Mutating an antibody against a bacterial acyltransferase

The surface that the antibody covered on this bacterial acyltransferase consisted mostly of loops, with a few residues from strands. It offered aromatic rings, aliphatic side chains and small glycines and alanines, interspersed with polar and charged groups. The binder was an Fv, the paired heavy-chain and light-chain variable domains. None of these binders was made or tested, so every structure and binding effect described here is a prediction.

Target sequence: MQYKAGIRKEKENIITAPIIINDFVWINFNAIILKGVTIGEGAIIAAGAVVTKDVPPFTLVGGNPARVIKQLPH

Starting antibody: VH: EVQLVESGGGLVQPGGSLRLSCAASGFTFSSYAMHWVRQAPGQGLEWVAYIYIKSGSTSYADSVKGRFTISADTSKNTAYLQMNSLRAEDTAVYYCARALGGSRRPPLAVSLAYWGQGTLVTVSS VL: DIQMTQSPSSLSASVGDRVTITCRASQSIATFVAWYQQKPGKAPKLLIYSASRLASGVPSRFSGSRSGTDFTLTISSLQPEDFATYYCQQFDFLTDVATFGQGTKVEIK

Folding the sequences together gives this model.
């Protein structure tokens, strides 16, 4: 990925976007969290999930792309 | 000091009912999850049920679903386990346990930091 | 339900030995793991939560780790007071069900 020729111009256009992970989040193994995503308090990221959008608080998400599986009691 | 004191165990015939109590002190009761875990004589630990005190959300092991009900009374700082249709295989020491946290801290709500002394339930003819 | 297969069922070791106990989850999608120590006649004591975090007041010779669906409790230098039975416990946020492993009895030579 880092040497793909098709991204030459995109280096100048790359927007740095932090990943924000709030308190009491559990991230299972092999999860991928894309830049600019905020993970809400008490969220759970299932194993192998690819998180492309913000995750609401107290939510279990999974899959690629990650989707809401269920709301957690809070 | 966190304290959990179970009571209500005893001898009961198959098909009978019993209510266990877990009197709690030393912490803000409504902020935590409470669990029941049992241990048959000479055997390992078996998780039974939990309750998130604040929300009232509950869950049960398959072995007790439909027969056992966990509840809490915040005015008395006490959790309960109502056990109906008891069977010989329900014979065990029953522990109540407080998690590290409640429903607002999911990873802490399922880690059992404080345990009572246990109360023995014997189901026998 | 997720099955927790704990191994070994028992072991015997000398003071100072490194001891490793393993639990394997049959699946791990949204699973948390904790480890407990239980001495005869006593309630269990929490050692490790969230797979690798040391509980308050637990000696640093205890550690936990995870590799995929395999969870490991390690005692880096076994002490006489570590004679006990050890249990792993998982919780599955998908099903809201916990299960314990079968236990590992650690005997000190």
């Amino acid at each position: 990925m880092q040497y793909k020729a098709g991204i030459r111009k995109e280096k100048e256009n790359i927007i740095t976007a932090p990943i924000i992970i709030n308190d009491f989040v559990w991230i299972n193994f092999n999860a991928i969290i894309l830049k600019g995503v905020t993970i809400g308090e008490g969220a759970i990221i299932a194993a192998g999930a690819v998180v492309t959008k913000d995750v609401p608080p107290f939510t279990l998400v999974g899959g690629n792309p990650a989707r809401v599986i269920k709301q957690l009691p809070h | 000091e966190v304290q959990l004191v179970e009571s209500g165990g005893g001898l009961v015939q198959p098909g009978g009912s019993l209510r266990l109590s877990c009197a709690a002190s030393g912490f803000t009761f409504s902020s935590y999850a409470m669990h029941w875990v049992r241990q048959a004589p000479g055997q390992g630990l078996e998780w039974v049920a939990y309750i998130y005190i604040k929300s009232g959300s509950t869950s049960y092991a398959d072995s007790v679903k439909g027969r056992f009900t966990i509840s809490a009374d915040t005015s008395k700082n006490t959790a309960y386990l109502q056990m109906n249709s008891l069977r010989a295989e329900d014979t065990a020491v029953y522990y109540c346990a407080r998690a590290l946290g409640g429903s607002r801290r999911p990873p802490l709500a399922v880690s059992l930091a404080y345990w009572g002394q246990g109360t023995l339930v014997t189901v026998s003819s | 339900d997720i099955q927790m297969t704990q191994s070994p069922s028992s072991l015997s070791a000398s003071v100072g030995d490194r001891v490793t106990i393993t639990c394997r989850a049959s699946q791990s999608i949204a699973t948390f793991v904790a480890w407990y120590q239980q001495k005869p006649g006593k309630a269990p004591k929490l050692l490790i939560y969230s797979a690798s975090r040391l509980a308050s007041g637990v000696p640093s010779r205890f550690s936990g780790s995870r590799s995929g669906t395999d969870f490991t409790l390690t005692i880096s230098s076994l002490q006489p007071e570590d004679f006990a039975t050890y249990y792993c416990q998982q919780f599955d946020f998908l099903t809201d069900v916990a299960t314990f492993g079968q236990g590992t009895k650690v005997e000190i030579k």

Residues are numbered sequentially along each chain, without an antibody numbering scheme. At the start, heavy-chain CDR-H3 lay across target Phe24, Gly42 and Phe58, while CDR-H2 met target Pro73. The light-chain loops covered target Trp26, Asn28, Ile44, Ala47, Leu60 and Lys70. Each variant was built from and compared with the parent, meaning the best design up to that point.

The first mutation was light-chain Ile29Val in CDR-L1, where the isoleucine made backbone hydrogen bonds with target Asn28 and Ala47. Predicted affinity was essentially unchanged, and the parent was kept. Valine preserved the Ala47 bond but lost the one to Asn28. The remaining bond joined two backbones, which probably explains why it tolerated a shorter side chain.

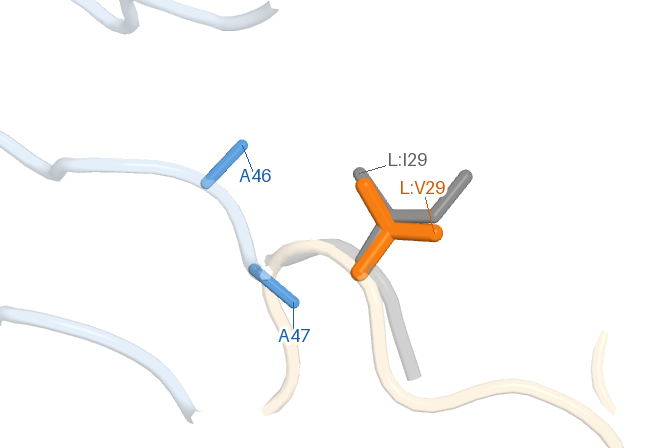
Light-chain Ile29Val beside target Ala46 and Ala47, with the old side chain gray, the new one orange and target residues blue. Dashes in these pictures mark polar contacts in a single prediction; the text counts only contacts that most of the models share.

Heavy-chain Arg104Pro replaced a CDR-H3 arginine that rested against target Phe58. This variant was predicted to bind about as well as the parent and was set aside. Proline touched both Phe58 and Phe24 of the target, while neighboring loop residues gave up some contacts and made others. A compact nonpolar ring could apparently stand in for arginine's hydrocarbon stem.

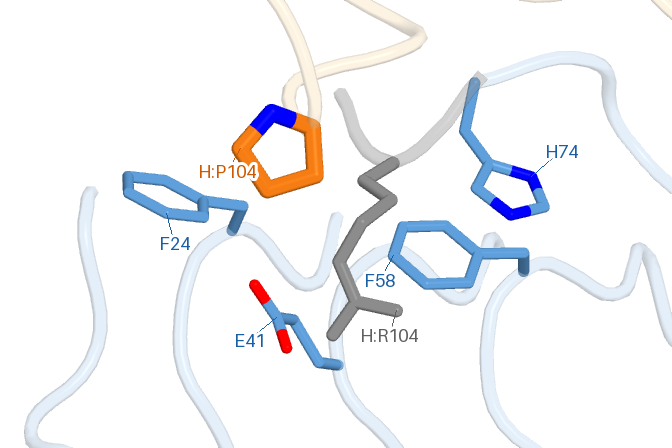
Heavy-chain Arg104Pro with target Phe24, Glu41, Phe58 and His74.

One position earlier, heavy-chain Ser103Pro altered a residue that lay against target His74. Predicted affinity held steady, so serine stayed. Proline kept the His74 contact, although heavy-chain Pro106 lost touch with target Phe58. The serine hydroxyl seemed to matter little here.

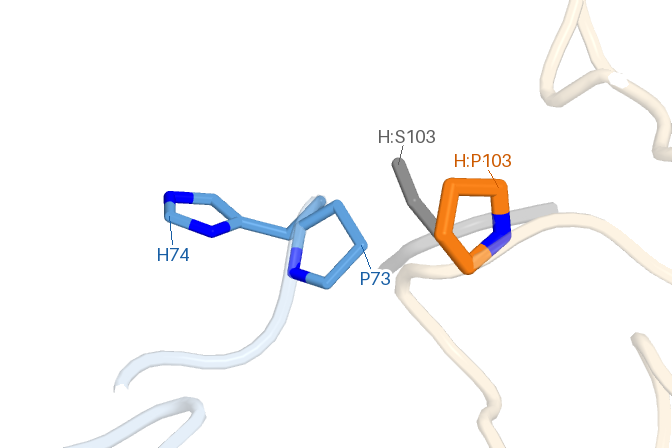
Heavy-chain Ser103Pro near target Pro73 and His74.

Heavy-chain Tyr52Ser was paired with light-chain Phe93Lys. The tyrosine had contacted target Pro73, while the phenylalanine, in CDR-L3, packed against target Ile44 and hydrogen-bonded through its backbone to Lys70. Predicted affinity decreased, and the variant could not be placed reliably on the target. Putting a charge against a hydrophobic surface is usually costly, but losing the tyrosine ring may also have contributed.

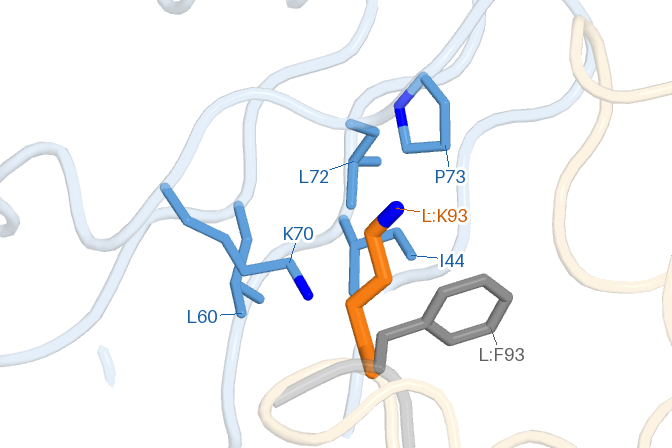
Light-chain Phe93Lys, superimposed on the parent's pose, with target Ile44, Leu60, Lys70 and Leu72.

The next variant combined heavy-chain Pro106Gly with light-chain Phe32Asn. The proline sat against target Gly42 and Phe58, whereas the phenylalanine only grazed target Trp26. The pair was predicted to bind worse, and its binding geometry was uncertain. Glycine could have loosened CDR-H3, and asparagine removed an aromatic surface near the tryptophan, but these effects could not be separated.

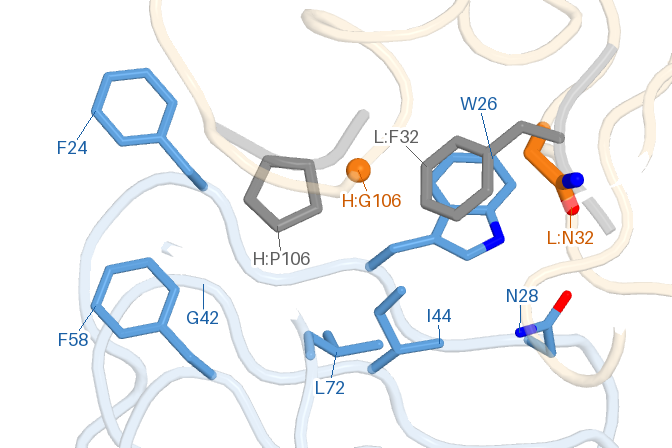
Heavy-chain Pro106Gly and light-chain Phe32Asn, overlaid on the parent's pose, with target Trp26, Gly42 and Phe58.

Heavy-chain Arg104Leu and light-chain Phe93Met changed the residues that met target Phe58 and Ile44, respectively. Predicted affinity was lower, with no dependable pose from which to read contacts. Since position 104 had accepted a nonpolar proline, suspicion fell more on methionine, which is hydrophobic but lacks phenylalanine's flat, rigid shape. Leucine could not be ruled out, however.

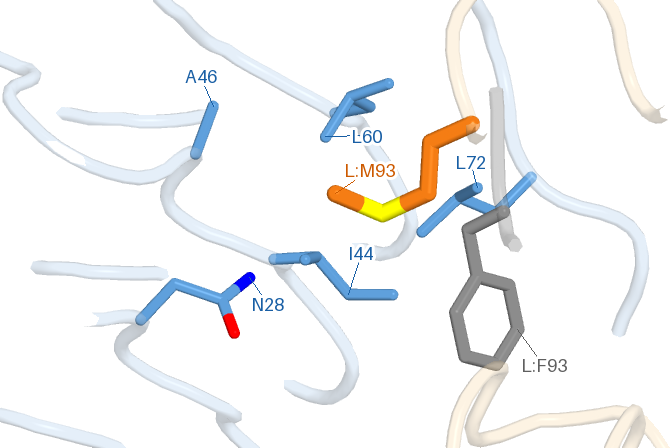
Light-chain Phe93Met among target Ile44, Ala46, Leu60 and Leu72.

Heavy-chain Ser57Ile and light-chain Leu94Trp enlarged two side chains, the serine touching target Pro73 and the leucine touching target Leu60. The variant was predicted to bind much like the parent, which was retained. Isoleucine still met Pro73, and tryptophan spread over target Ala46, Leu60 and Ile69, with a backbone hydrogen bond to Lys70. Contacts with target Phe24 and Trp26 were lost elsewhere, perhaps offsetting the extra packing.

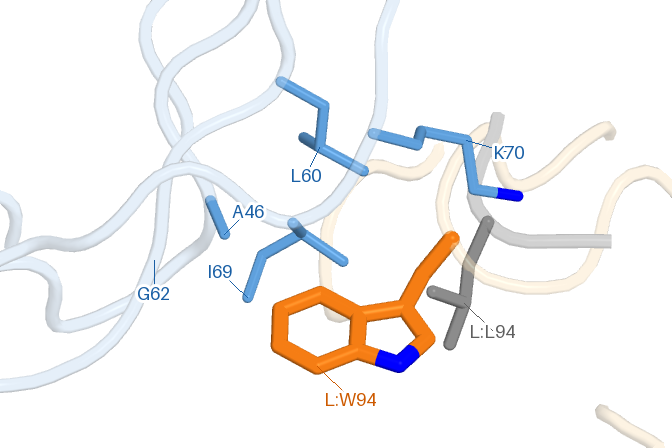
Light-chain Leu94Trp with target Ala46, Leu60, Ile69 and Lys70.

In CDR-L2, light-chain Ser50Ala removed the hydroxyl from a residue lying against target Trp26. Predicted affinity increased, and this variant became the parent. Alanine still met Trp26, now joined by heavy-chain Pro107, although light-chain Thr31 lost its backbone hydrogen bond to that residue. Heavy-chain Tyr52 and Pro106 also reached target His74 and Leu72, respectively. A methyl group may suit the indole ring better than a hydroxyl that must shed water, though the distant changes suggest that the whole interface settled a little differently.

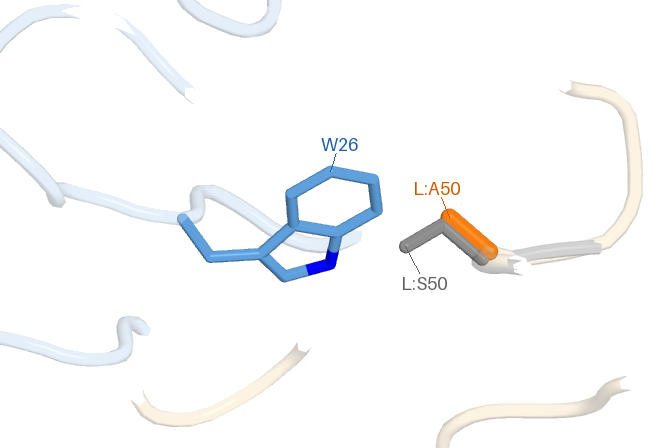
Light-chain Ser50Ala beside target Trp26, with the earlier binder superimposed on the variant's pose.

On this new parent, heavy-chain Leu100Thr was combined with light-chain Phe93Gly. The leucine had no consistent target contact, while the phenylalanine still held target Ile44 and Lys70. Predicted affinity decreased sharply, and no reliable pose emerged. Removing the entire ring probably left a gap over Ile44, although threonine could also have altered the shape of CDR-H3.

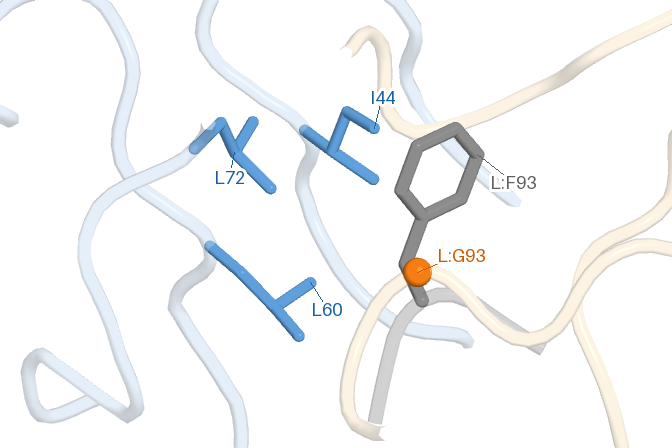
Light-chain Phe93Gly, placed on the parent's pose, with target Ile44, Leu60 and Leu72.

Light-chain Phe93Leu was then tried alone, exchanging the ring on target Ile44 for a branched hydrophobic side chain. It was predicted to bind far worse and could not be positioned with confidence. With no second mutation involved, the loss belonged to position 93. Hydrophobicity alone seemed insufficient, and the site probably needed the size and flat face of phenylalanine.

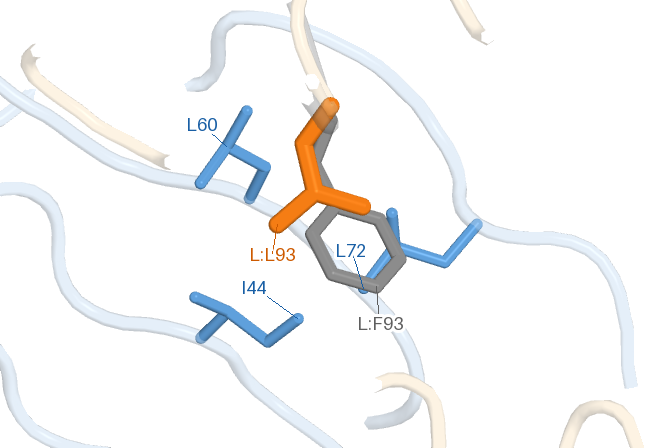
Light-chain Phe93Leu near target Ile44, Leu60 and Leu72.

Light-chain Ser28Thr and Ile29Phe changed adjacent CDR-L1 residues. The serine only brushed target Phe29 and Ala47, and the isoleucine had its backbone hydrogen bond to Ala47. Predicted affinity was higher, and both mutations were carried forward. Threonine packed against target Phe29, while the new phenylalanine kept the backbone bond and reached target Ala46 and Ile69. Filling more nonpolar surface plausibly helped, consistent with the smaller valine having offered nothing at position 29, but neither mutation was tried separately.

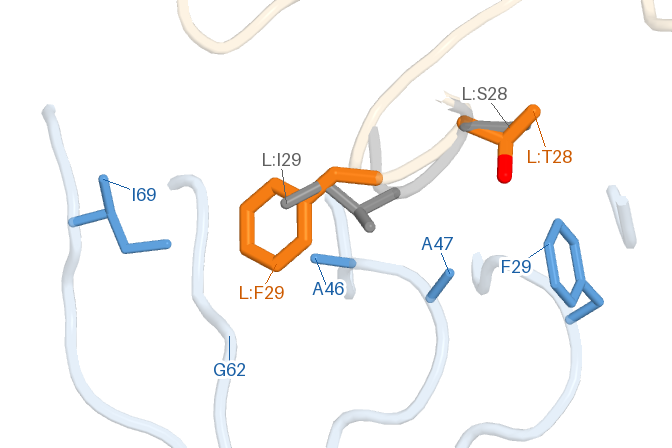
Light-chain Ser28Thr and Ile29Phe with target Phe29, Ala46, Ala47 and Ile69.

The following variant joined the reversion light-chain Ala50Ser to light-chain Phe93Leu. In this parent, the alanine had no persistent target contact, and the phenylalanine retained its contacts with target Ile44 and Lys70. Predicted affinity was much lower. Serine touched target Trp26, and leucine packed on Ile44 and Leu60 while keeping the Lys70 bond, though light-chain Leu94 lost its own backbone bond to Lys70. These contacts hardly explained so large a drop, but both mutations went in directions that earlier single changes had disfavored.

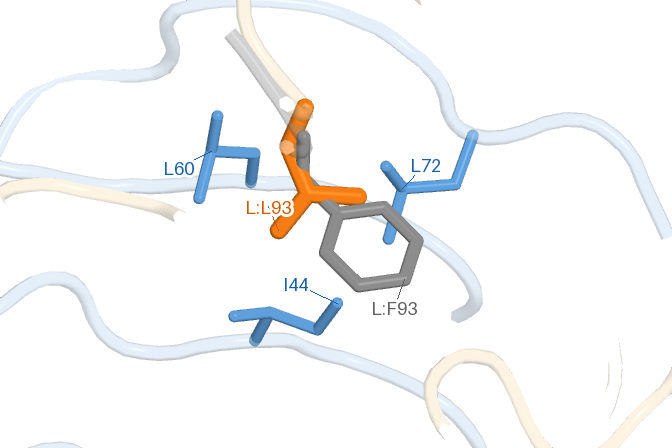
Light-chain Phe93Leu, from the variant also carrying Ala50Ser, with target Ile44, Leu60 and Leu72.

Heavy-chain Leu108Phe came together with light-chain Asp96Tyr. The leucine made no regular contact in this parent, while the aspartate formed a salt bridge with target Lys70. This variant was predicted to bind much worse, and its pose was unresolved. Tyrosine cannot supply the negative charge that paired with the lysine, which was a likely cause, although added bulk in CDR-H3 might have interfered too.

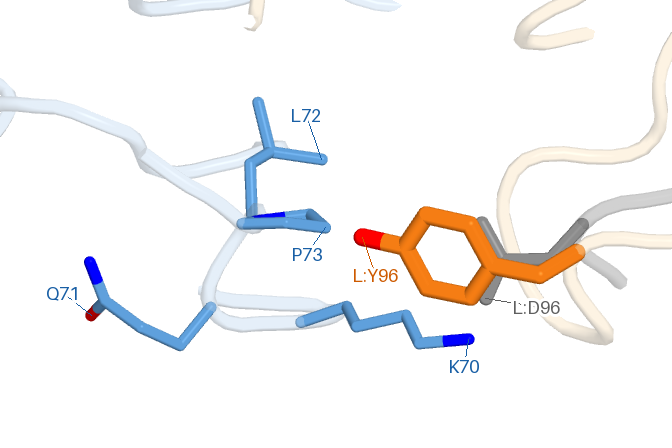
Light-chain Asp96Tyr near target Lys70, Gln71, Leu72 and Pro73.

Heavy-chain Arg104Gly was tried with light-chain Thr28Asp. By now the arginine formed a salt bridge with target Glu41 as well as packing on Phe58, and the threonine lay against target Phe29. Predicted affinity decreased. Both replacements made only glancing contact with the target. Unlike the earlier proline, glycine had nothing to lay against Phe58, and aspartate was a poor partner for an aromatic ring, so either could have contributed.

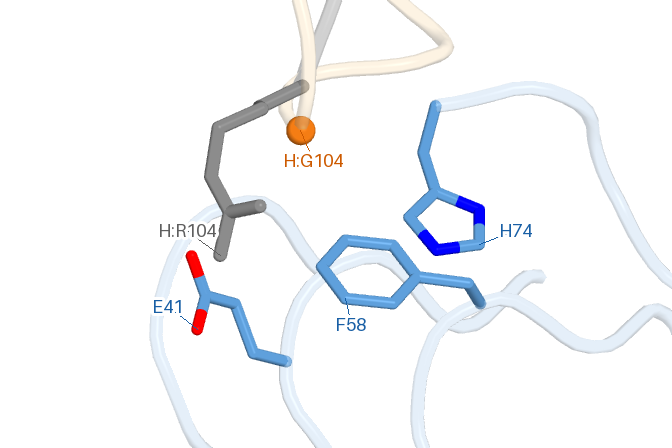
Heavy-chain Arg104Gly with target Glu41, Phe58 and His74.

Heavy-chain Arg105Asn and light-chain Phe32Tyr altered residues that packed on target Phe24 and Trp26, respectively. The variant was predicted to bind better and replaced the parent. Asparagine kept the Phe24 contact and added a hydrogen bond to Trp26, while tyrosine stayed on Trp26 and hydrogen-bonded to target Asn28. Heavy-chain Arg104 also reached Phe24. Adding polar partners without sacrificing packing probably helped, though this pair alone could not show which mattered more.

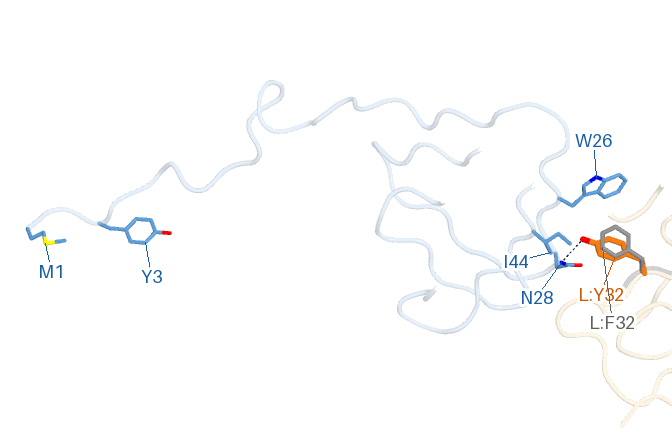
Light-chain Phe32Tyr with target Trp26, Asn28 and Ile44.

Light-chain Thr31Leu was then paired with the reversion light-chain Tyr32Phe. The threonine barely reached target Asn28, while the tyrosine had its Trp26 contact and Asn28 hydrogen bond. Predicted affinity showed no clear change, so the parent stood. Leucine remained at the fringe of the interface. Phenylalanine lost the hydrogen bond but packed on target Ile44 as well as Trp26, possibly an even trade.

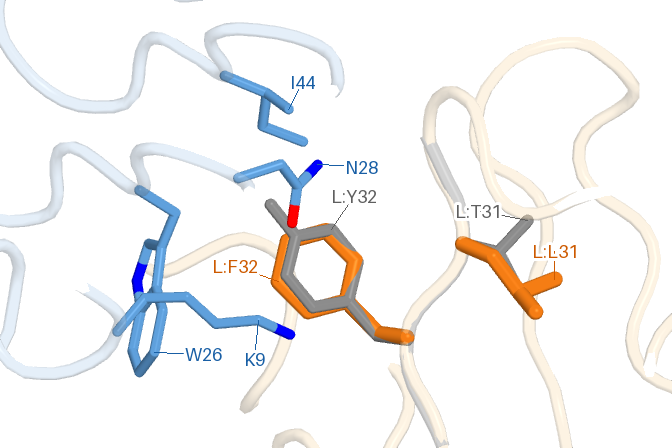
Light-chain Thr31Leu and Tyr32Phe near target Trp26, Asn28 and Ile44, with the parent superimposed on the variant's pose.

Heavy-chain Ala99Gly, at a position with no stable target contact, was also combined with light-chain Tyr32Phe, the residue on target Trp26 and Asn28. Predicted affinity was again about the same, and neither mutation was adopted. Glycine stayed out of contact, and phenylalanine once more traded the Asn28 bond for packing on Ile44. Together, these two variants suggested that the tyrosine hydroxyl was dispensable and that heavy-chain Asn105 may have supplied much of the earlier gain.

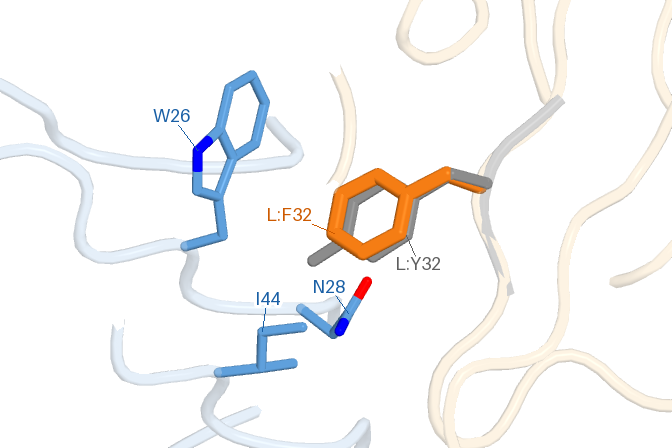
Light-chain Tyr32Phe among target Trp26, Asn28 and Ile44.

The best design overall carried heavy-chain Arg105Asn and light-chain Ser28Thr, Ile29Phe, Phe32Tyr and Ser50Ala. It was predicted to bind far better than the starting antibody, with a confidently modelled interface.

Final antibody: VH: EVQLVESGGGLVQPGGSLRLSCAASGFTFSSYAMHWVRQAPGQGLEWVAYIYIKSGSTSYADSVKGRFTISADTSKNTAYLQMNSLRAEDTAVYYCARALGGSRNPPLAVSLAYWGQGTLVTVSS VL: DIQMTQSPSSLSASVGDRVTITCRASQTFATYVAWYQQKPGKAPKLLIYAASRLASGVPSRFSGSRSGTDFTLTISSLQPEDFATYYCQQFDFLTDVATFGQGTKVEIK

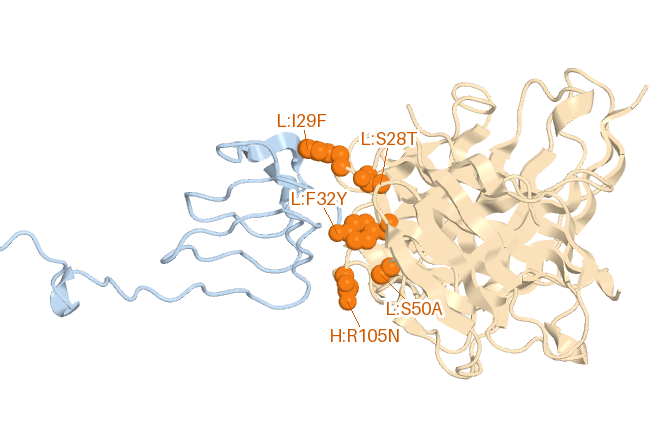
The final complex, with the target pale blue, the antibody pale orange and the side chains that differ from the start as orange spheres.

For this target, the predictions favored phenylalanine at light-chain 93, covering target Ile44, with light-chain Asp96 nearby to pair with target Lys70. Around target Trp26, they favored a small nonpolar alanine at light-chain 50, either aromatic residue tried at light-chain 32, and a hydrogen-bonding asparagine at heavy-chain 105. In CDR-L1, threonine at 28 and phenylalanine at 29 together covered target Phe29, Ala46 and Ile69 while preserving the backbone bond to Ala47. Target Phe58 was served by arginine or proline at heavy-chain 104, with arginine also able to reach target Glu41.

The predictions argued most clearly against replacing light-chain Phe93, even with leucine. On the weaker evidence of paired mutations, they also disfavored glycine at heavy-chain 104 or 106, serine at heavy-chain 52, aspartate at light-chain 28, asparagine at light-chain 32 and loss of the charge at light-chain 96. Extra bulk at heavy-chain 57 or light-chain 31 and 94 brought no predicted benefit in the combinations tried.